# Mutating an antibody Fv against MutS, residue by residue

The target is the DNA mismatch repair protein MutS from Mycoplasmatota, possibly one domain of it. MutS recognises mismatched bases in DNA.

Target sequence: MPSLSKGVLMGFQIDLHGKDSIEATAVVENALFSLESSDLYDYVDIVVGNGQGIIRHVALEIIEEQNFSYDFPNPRQAMIRVYKK

The binder is an antibody Fv, a heavy and a light variable domain. Its residues are numbered sequentially along each chain, not by an antibody scheme.

Starting design: VH: QVQLVQSGGEVKKPGASVKVSCKASGYSSKDFDISWVRQAPGQGLEWMGWITSSDGETKYAQKVQGRVSMTIDTHTSTANMELRSLRSDDTAVYYCAKPVKFISGGEVYRIIFVWGQGTTVTVSS VL: DVVMTQSPLSLPVTLGQPASISCRSSQSVEHSDGNSFLSWFQQRPGQSPRRLIYKVDIRSSGVPDRFSGSGSGTDFTLKISRVEAEDVGVYYCMQDFQTPYTFGGGTKVEIK

Computed backbone of the complex, before any changes:
Amino acid sequence: MPSLSKGVLMGFQIDLHGKDSIEATAVVENALFSLESSDLYDYVDIVVGNGQGIIRHVALEIIEEQNFSYDFPNPRQAMIRVYKK
Amino acid sequence: QVQLVQSGGEVKKPGASVKVSCKASGYSSKDFDISWVRQAPGQGLEWMGWITSSDGETKYAQKVQGRVSMTIDTHTSTANMELRSLRSDDTAVYYCAKPVKFISGGEVYRIIFVWGQGTTVTVSS
Amino acid sequence: DVVMTQSPLSLPVTLGQPASISCRSSQSVEHSDGNSFLSWFQQRPGQSPRRLIYKVDIRSSGVPDRFSGSGSGTDFTLKISRVEAEDVGVYYCMQDFQTPYTFGGGTKVEIK
């Protein structure tokens, strides 16, 4: 978790709707690299379209293989929040 | 794909020590957590403990507390588990397993994700 | 320690028929935010365990959709909708809510 200050966590979002596995992999990997390189952001939200279970698994595998912490901030939607290390 | 490759099987005498290694491949982060689980012949699974790379924190199951040491070398992506003062009932297959880190209520939960192939340790006189 | 109790210990099943495996925890494995931490593993003969399901009902990548998990509180179930020959093996539940992590005693699924 970021700083103990009263600051608001800052995040950015990527959207995997309409992407195939190759495109999703590239977008997710780039987003995770940007998150770790940035001084501005504490997390990235990865939006996956409803009914895109394969793409959701692609994203989760990358997150899990690179050992990022994550949660599901919106149980109604296939959104994955990935926290800066 | 993350793969965990363990060291080869060992035959030991009571009172000796054994060191089982577990190397992660396909894993690009220096953040590297490992759980160890064993399975005695014909028996179920028994969790032995874990080690986290973030602060070197270990948790050991009570049954092995005082006899086990777990370490991680993040430069080589290799975890080691050493079990000392071996007894015959330590005969088992020893698995390493890598978790994922899930956040719930601001806490990190480590959920086993992938398993190594296992290392057979036989303790006999 | 959280005690995990599986039933049945042995489950002979006819090919193509459903199988159901019960797992009960001695105390809740649910965080106050609603997340429950219960995993299911399959161990085929001579192999290492393989994760099937985590957080009660989330299927791992590559696991056939004939496998499903359900449950809440202290009672959890793994279902195989139509058993295939490759499903033979021992199935374990495990709580990953608090250390020491603990496994059920296992359920041996076999074809009769």

Everything below is computed: a model predicts each structure, and its confidence in the interface, rather than any laboratory assay, decides whether a mutation counts as a gain or a loss.

The site on the target has two parts. One is a helix rich in acid, with E61, E64 and E65 beside H57. The other is the loop that follows, N67 to F72, where aromatic side chains sit among polar ones; K85 lies nearby. In the starting design, heavy CDR-H3 covers much of the loop, with F102 against Y70, D71 and F72. CDR-H1 reaches N67 and K85, and light CDR-L2 touches H57, E61 and F72.

Mutant 1. The mutation is light S61L, in CDR-L2. Predicted binding is unchanged, so S61 stays. The serine lies against the target's H57 and hydrogen-bonds to E61; the leucine keeps the first contact and gives up the second. Elsewhere, heavy D31 gains a salt bridge with K85, and heavy K101 a hydrogen bond to the backbone of N67. These gains may offset the lost bond.

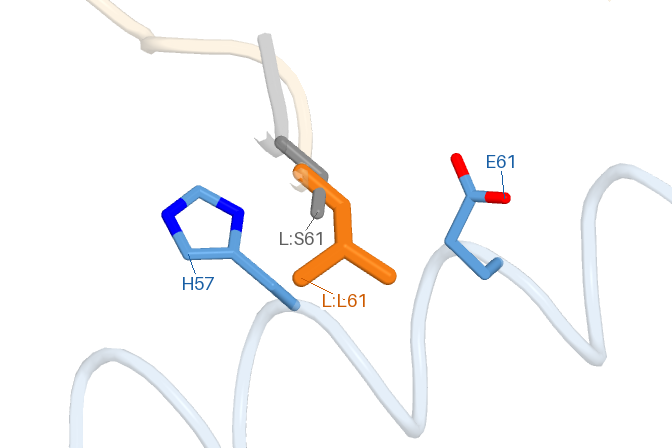
Light S61L beside target residues H57 and E61, with the old side chain gray, the new one orange and the target blue. Here and below, any dashes link polar atoms that lie close in one sampled model; the discussion ignores those that don't recur across predictions.

Mutant 2. Two heavy-chain mutations come together: Y27Q in CDR-H1 and F102W in CDR-H3. Predicted binding is strongly reduced, and the working design is kept. Y27 contacts E65 and N67 on the target, while F102 covers Y70, D71 and F72. The model finds no reliable pose for the mutant, so there are no new contacts to compare, and the pair cannot be separated here.

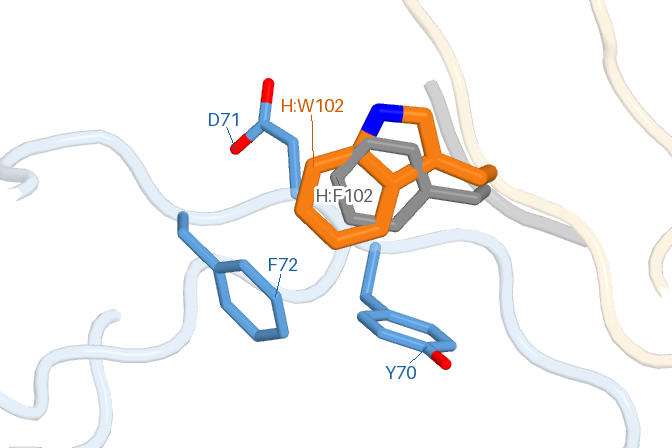
Heavy F102W, laid onto the earlier design's pose, near target residues Y70, D71 and F72.

Mutant 3. Heavy F113H changes the far end of CDR-H3. Predicted binding is improved, and H113 enters the working design. The phenylalanine rests against the target's E64; the histidine only grazes it. Less contact alone would not suggest a gain, but a polar ring probably suits the neighbourhood of an acid better than a greasy one.

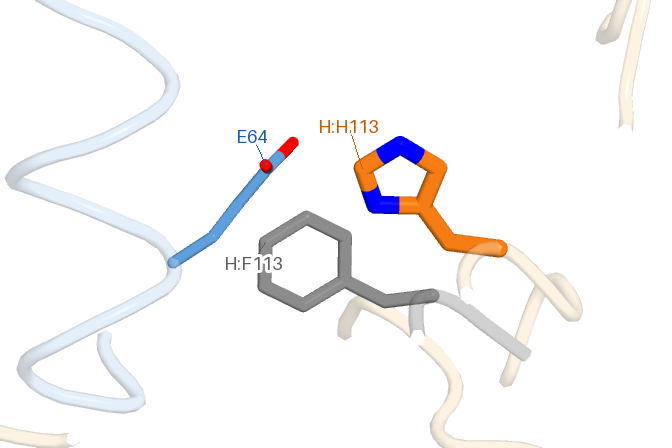
Heavy F113H beside target residue E64.

Mutant 4. Light S61D returns to the CDR-L2 position of the first mutant. Predicted binding is strongly reduced, so serine remains. In the working design S61 touches the target's H57, with E61 close by. The aspartate mutant has no dependable pose from which to read contacts. A likely reason is charge: aspartate brings a negative group towards a helix that is already acidic.

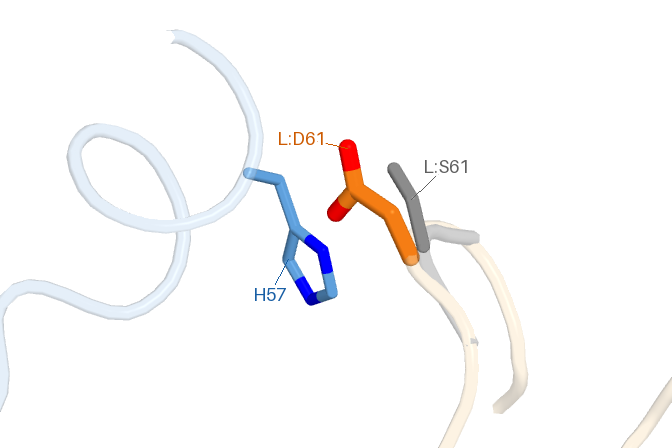
Light S61D, laid onto the earlier design's pose, near target residue H57.

Mutant 5. Heavy V100I and F102H alter two CDR-H3 positions at once. Predicted binding is strongly reduced, and neither mutation is carried forward. V100 sits against the target's E64 and Y70, and F102 against Y70, D71 and F72. Again the model offers no trustworthy pose, so the contacts cannot say which mutation does the harm. Histidine is more polar than phenylalanine, which may suit this partly aromatic patch less well.

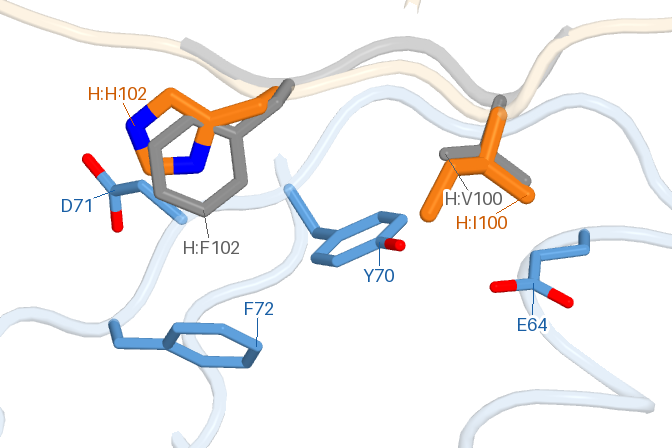
Heavy V100I and F102H, laid onto the earlier design's pose, near target residues E64, Y70, D71 and F72.

Mutant 6. Heavy V100H tests one of those CDR-H3 positions alone. Predicted binding is unchanged, and V100 stays. The histidine keeps the valine's contacts with the target's E64 and Y70 and adds a hydrogen bond to Y70. The extra bond brings no visible benefit, and the contacts do not show why.

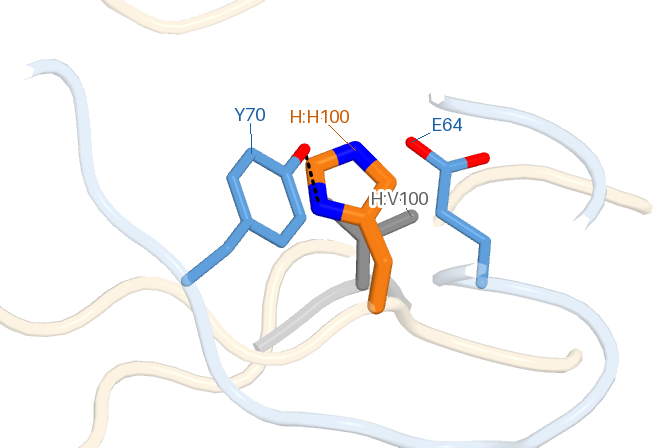
Heavy V100H beside target residues E64 and Y70.

Mutant 7. Heavy K101R in CDR-H3 is paired with light S61L in CDR-L2. Predicted binding is improved, and both mutations join the working design. R101 repeats every listed contact of K101: packing against the target's N67 and S69, a hydrogen bond to the backbone of N67, and a backbone-to-backbone bond with Y70. L61 still covers H57. The one new contact is a hydrogen bond from heavy D33 to N67, which may help. The credit cannot be divided, although S61L alone made no difference in the starting design.

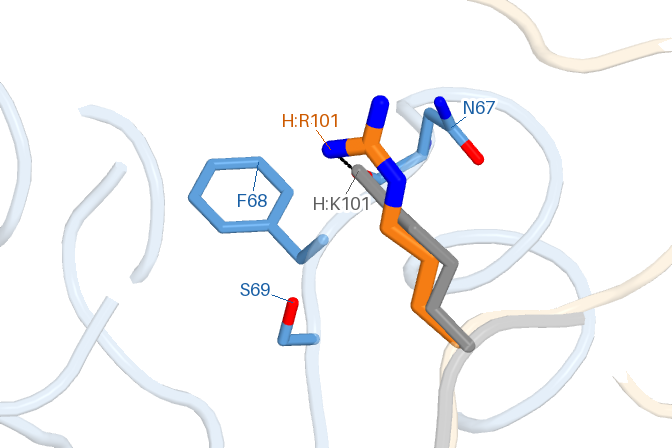
Heavy K101R beside target residues N67, F68 and S69.

Mutant 8. Two light-chain mutations arrive together, I58L in CDR-L2 and T99Y in CDR-L3. Predicted binding is improved, and both are kept. I58 merely brushes the target's F72, whereas L58 packs against F72 and Q77, and light K55 now reaches F72 as well. Position 99 has no steady target contact before or after. The fuller nonpolar contact at F72 is a plausible source of the gain, but T99Y was never tested apart from it.

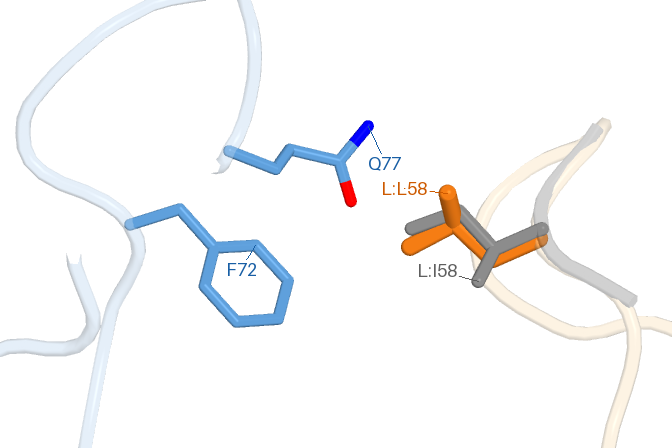
Light I58L beside target residues F72 and Q77.

Mutant 9. Heavy R101Y replaces the arginine in CDR-H3. Predicted binding is strongly reduced, so R101 stays. The tyrosine still packs against the target's N67 and S69 and keeps the backbone pairing with Y70, but the side-chain hydrogen bond to the backbone of N67 is gone. Heavy D31 also loses its salt bridge with K85 and its side-chain contacts with N67, keeping only a backbone hydrogen bond there. The missing positive charge probably matters, since lysine and arginine both hold this place well.

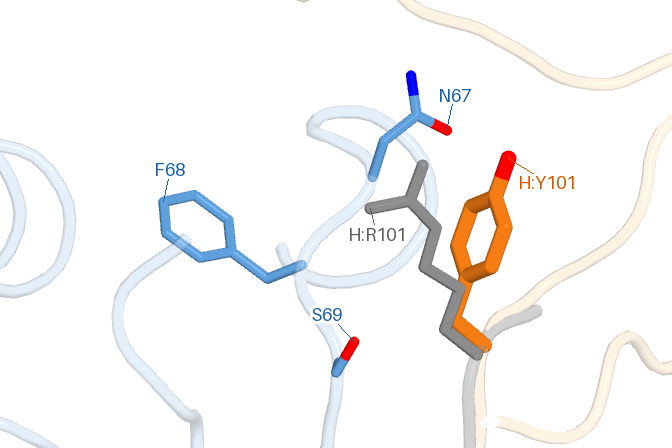
Heavy R101Y beside target residues N67, F68 and S69.

Mutant 10. Proline is placed at two sites, heavy Y27P in CDR-H1 and light L61P in CDR-L2. Predicted binding is unchanged, and the working design keeps Y27 and L61. P27 has only a faint contact with the target's E65, where the tyrosine packs. P61 covers H57 as the leucine does. Neither side chain seems essential in this setting, though one change could be masking the other.

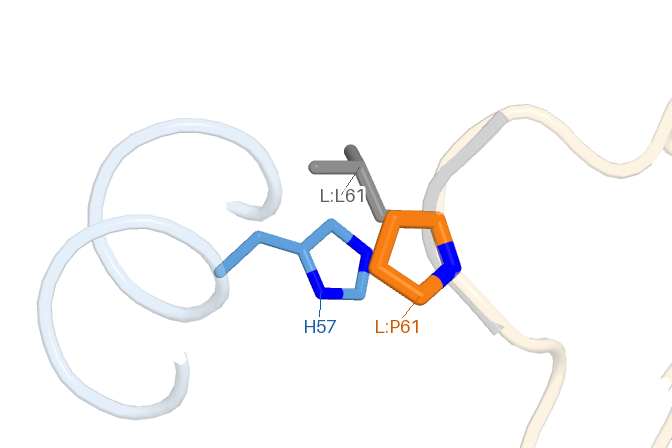
Light L61P beside target residue H57.

Mutant 11. Heavy D31R in CDR-H1 is combined with light R59S in CDR-L2. Predicted binding is reduced, and both original residues stay. D31 hydrogen-bonds to the target's N67, packs against it and forms a salt bridge with K85; R31 keeps only a backbone hydrogen bond to N67. Position 59 grazes H57 either way. Heavy R101 gains a hydrogen bond to S69, without rescuing the mutant. Placing a positive charge near K85 is the likelier fault, though the pair was not split.

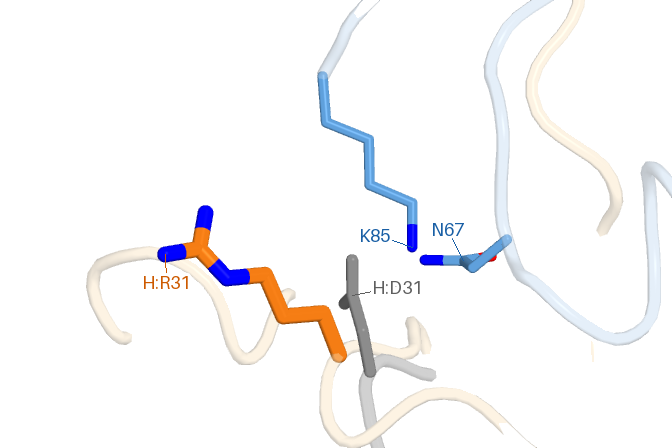
Heavy D31R beside target residues N67 and K85.

Mutant 12. Heavy V100N and H113L both fall in CDR-H3. Predicted binding is reduced, and neither is adopted. N100 keeps the valine's packing against the target's E64 and Y70 and adds hydrogen bonds to both. L113 packs against E64, where H113 had a hydrogen bond. Heavy D31 also gains a backbone hydrogen bond to N67. Nonpolar leucine beside an acid may outweigh the new bonds, but the two effects are mixed.

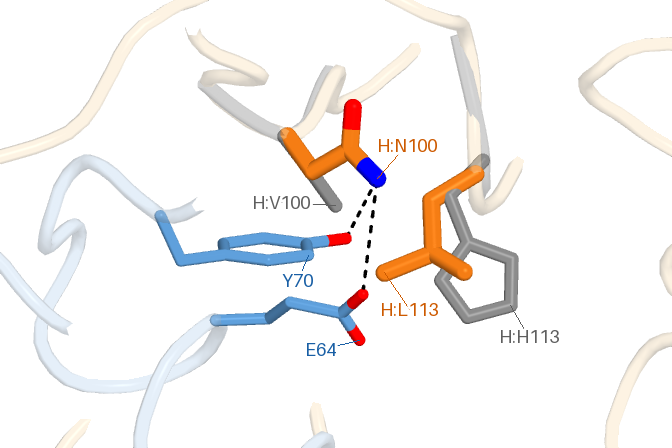
Heavy V100N and H113L beside target residues E64 and Y70.

Mutant 13. Tryptophan goes in twice, as heavy Y27W in CDR-H1 and light S60W in CDR-L2. Predicted binding is strongly reduced, and the working design stands. The whole pose shifts. W27 scarcely meets the target's E65, and W60 grazes E64 where S60 had grazed H57. Heavy D31 loses its side-chain contacts with N67, and heavy K98 its hydrogen bond to the backbone of E64. Two such large side chains may crowd the interface; which one matters more is unknown.

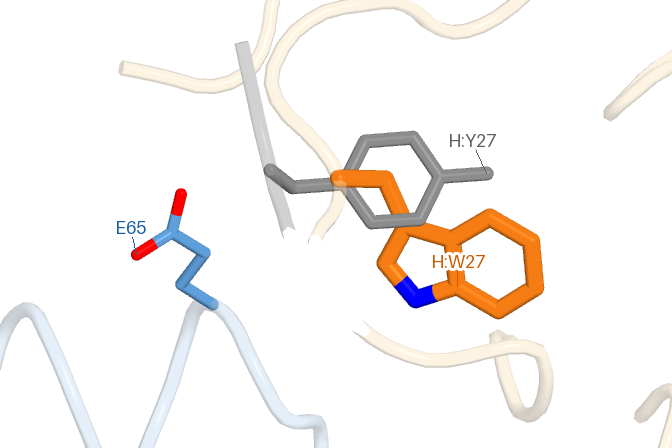
Heavy Y27W beside target residue E65.

Mutant 14. Heavy H113F and light L61S restore the starting residues at both positions. Predicted binding is reduced, so H113 and L61 remain. S61 still touches the target's H57 and regains a hydrogen bond to E61. F113 packs against E64 but lacks the histidine's hydrogen bond, and heavy D31 no longer packs against N67. The loss of a polar partner for E64 may be the larger cost, in keeping with the gain from F113H alone, but this pair does not prove it.

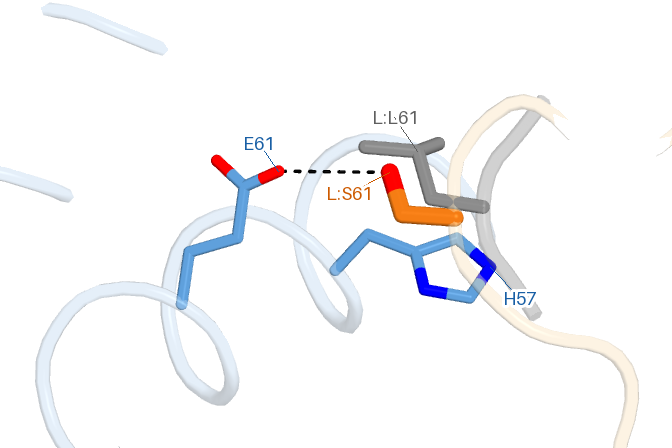
Light L61S beside target residues H57 and E61.

Mutant 15. Heavy D33N is a single mutation in CDR-H1. Predicted binding is reduced, and D33 is retained. The aspartate hydrogen-bonds to the target's N67; the asparagine has no steady contact. Heavy D31 loses its side-chain contacts with N67 too, while heavy R101 moves its packing from N67 to F68 and gains a hydrogen bond to S69. Asparagine is close to aspartate in size, so the lost negative charge is the likely cause.

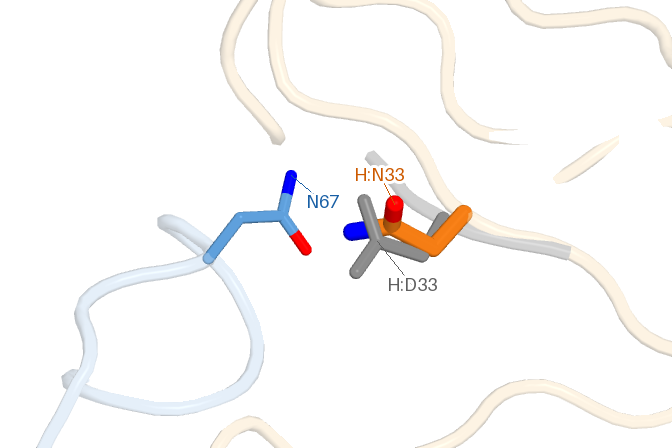
Heavy D33N beside target residue N67.

Mutant 16. Heavy Y27H in CDR-H1 is joined by R101K in CDR-H3. Predicted binding is unchanged, and the working design keeps Y27 and R101. H27 packs against the target's E65 as the tyrosine does and adds a hydrogen bond to it. K101 reproduces all the arginine's listed contacts with N67, S69 and Y70. Either positive side chain seems to serve at 101, although the pairing leaves room for cancelling effects.

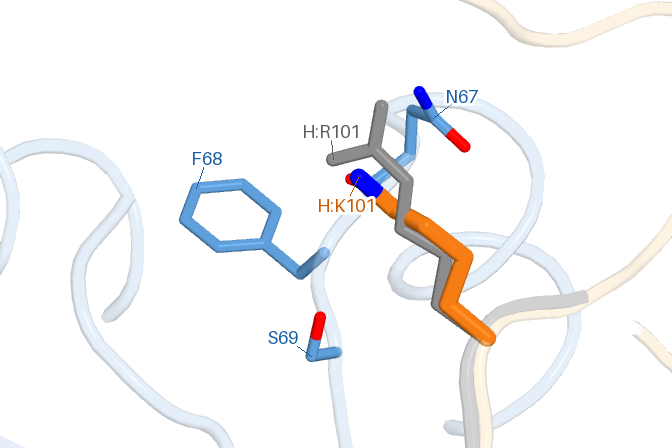
Heavy R101K beside target residues N67, F68 and S69.

Mutant 17. Heavy K98N changes the start of CDR-H3. Predicted binding is reduced, and K98 stays. The lysine hydrogen-bonds to the backbone of the target's E64, while the asparagine makes no steady contact. Heavy H113 loses its hydrogen bond to E64 as well. Heavy S28 gains contacts with E65 and Q66, but they do not make up the difference. A shorter, uncharged side chain probably serves this acidic helix less well.

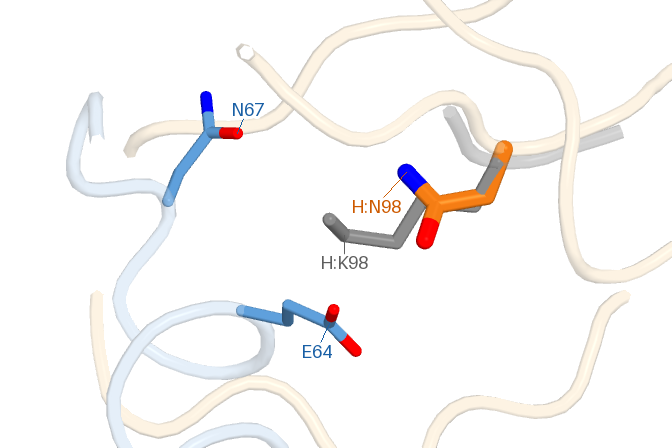
Heavy K98N beside target residues E64 and N67.

The best design overall is the one reached at mutant 8. It carries heavy K101R and F113H and light I58L, S61L and T99Y, and its predicted binding is strongly improved over the starting design.

Best design: VH: QVQLVQSGGEVKKPGASVKVSCKASGYSSKDFDISWVRQAPGQGLEWMGWITSSDGETKYAQKVQGRVSMTIDTHTSTANMELRSLRSDDTAVYYCAKPVRFISGGEVYRIIHVWGQGTTVTVSS VL: DVVMTQSPLSLPVTLGQPASISCRSSQSVEHSDGNSFLSWFQQRPGQSPRRLIYKVDLRSLGVPDRFSGSGSGTDFTLKISRVEAEDVGVYYCMQDFQYPYTFGGGTKVEIK

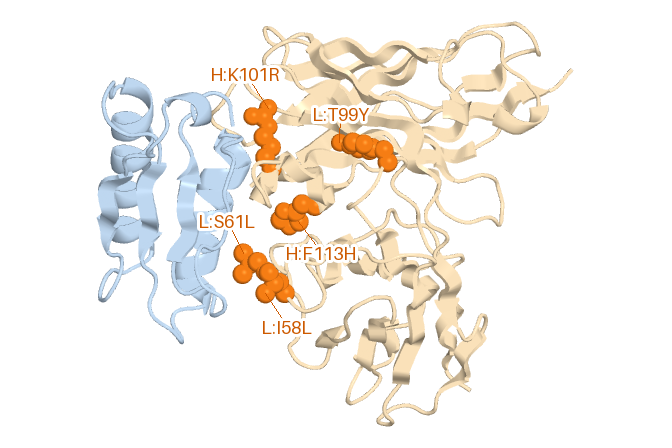
The whole complex, with the target pale blue, the binder pale orange, and the side chains that differ from the start shown as orange spheres.

What this target wants from a binder, as far as the predictions show, is charge placed to match and a nonpolar cover for the aromatic loop. Against the acidic helix, they favor lysine at heavy 98 and histidine at heavy 113. Phenylalanine at 113 did worse than histidine when tested alone, and phenylalanine and leucine there both belonged to weaker pairs. Around N67 and K85, they favor aspartate at heavy 31 and 33; the evidence is cleaner for 33, because D31R came with a second mutation. Heavy 101 favors a long positive side chain, lysine or arginine, and not tyrosine.

Over Y70, D71 and F72, phenylalanine at heavy 102 is the safest choice: tryptophan and histidine both appeared in mutants with large predicted losses, though never alone. Leucine at light 58 looks helpful against F72 and Q77, with the caveat that T99Y came with it.

Other positions are more forgiving. Heavy 100 accepts histidine in place of valine. Light 61 tolerates serine, leucine and probably proline, but not aspartate. Heavy 27 seems to accept proline or histidine, while glutamine and tryptophan there were seen only in failing pairs. The predictions advise against adding negative charge beside the helix at light 61, removing the charges at heavy 33, 98 and 101, and assuming that an extra hydrogen bond will improve binding.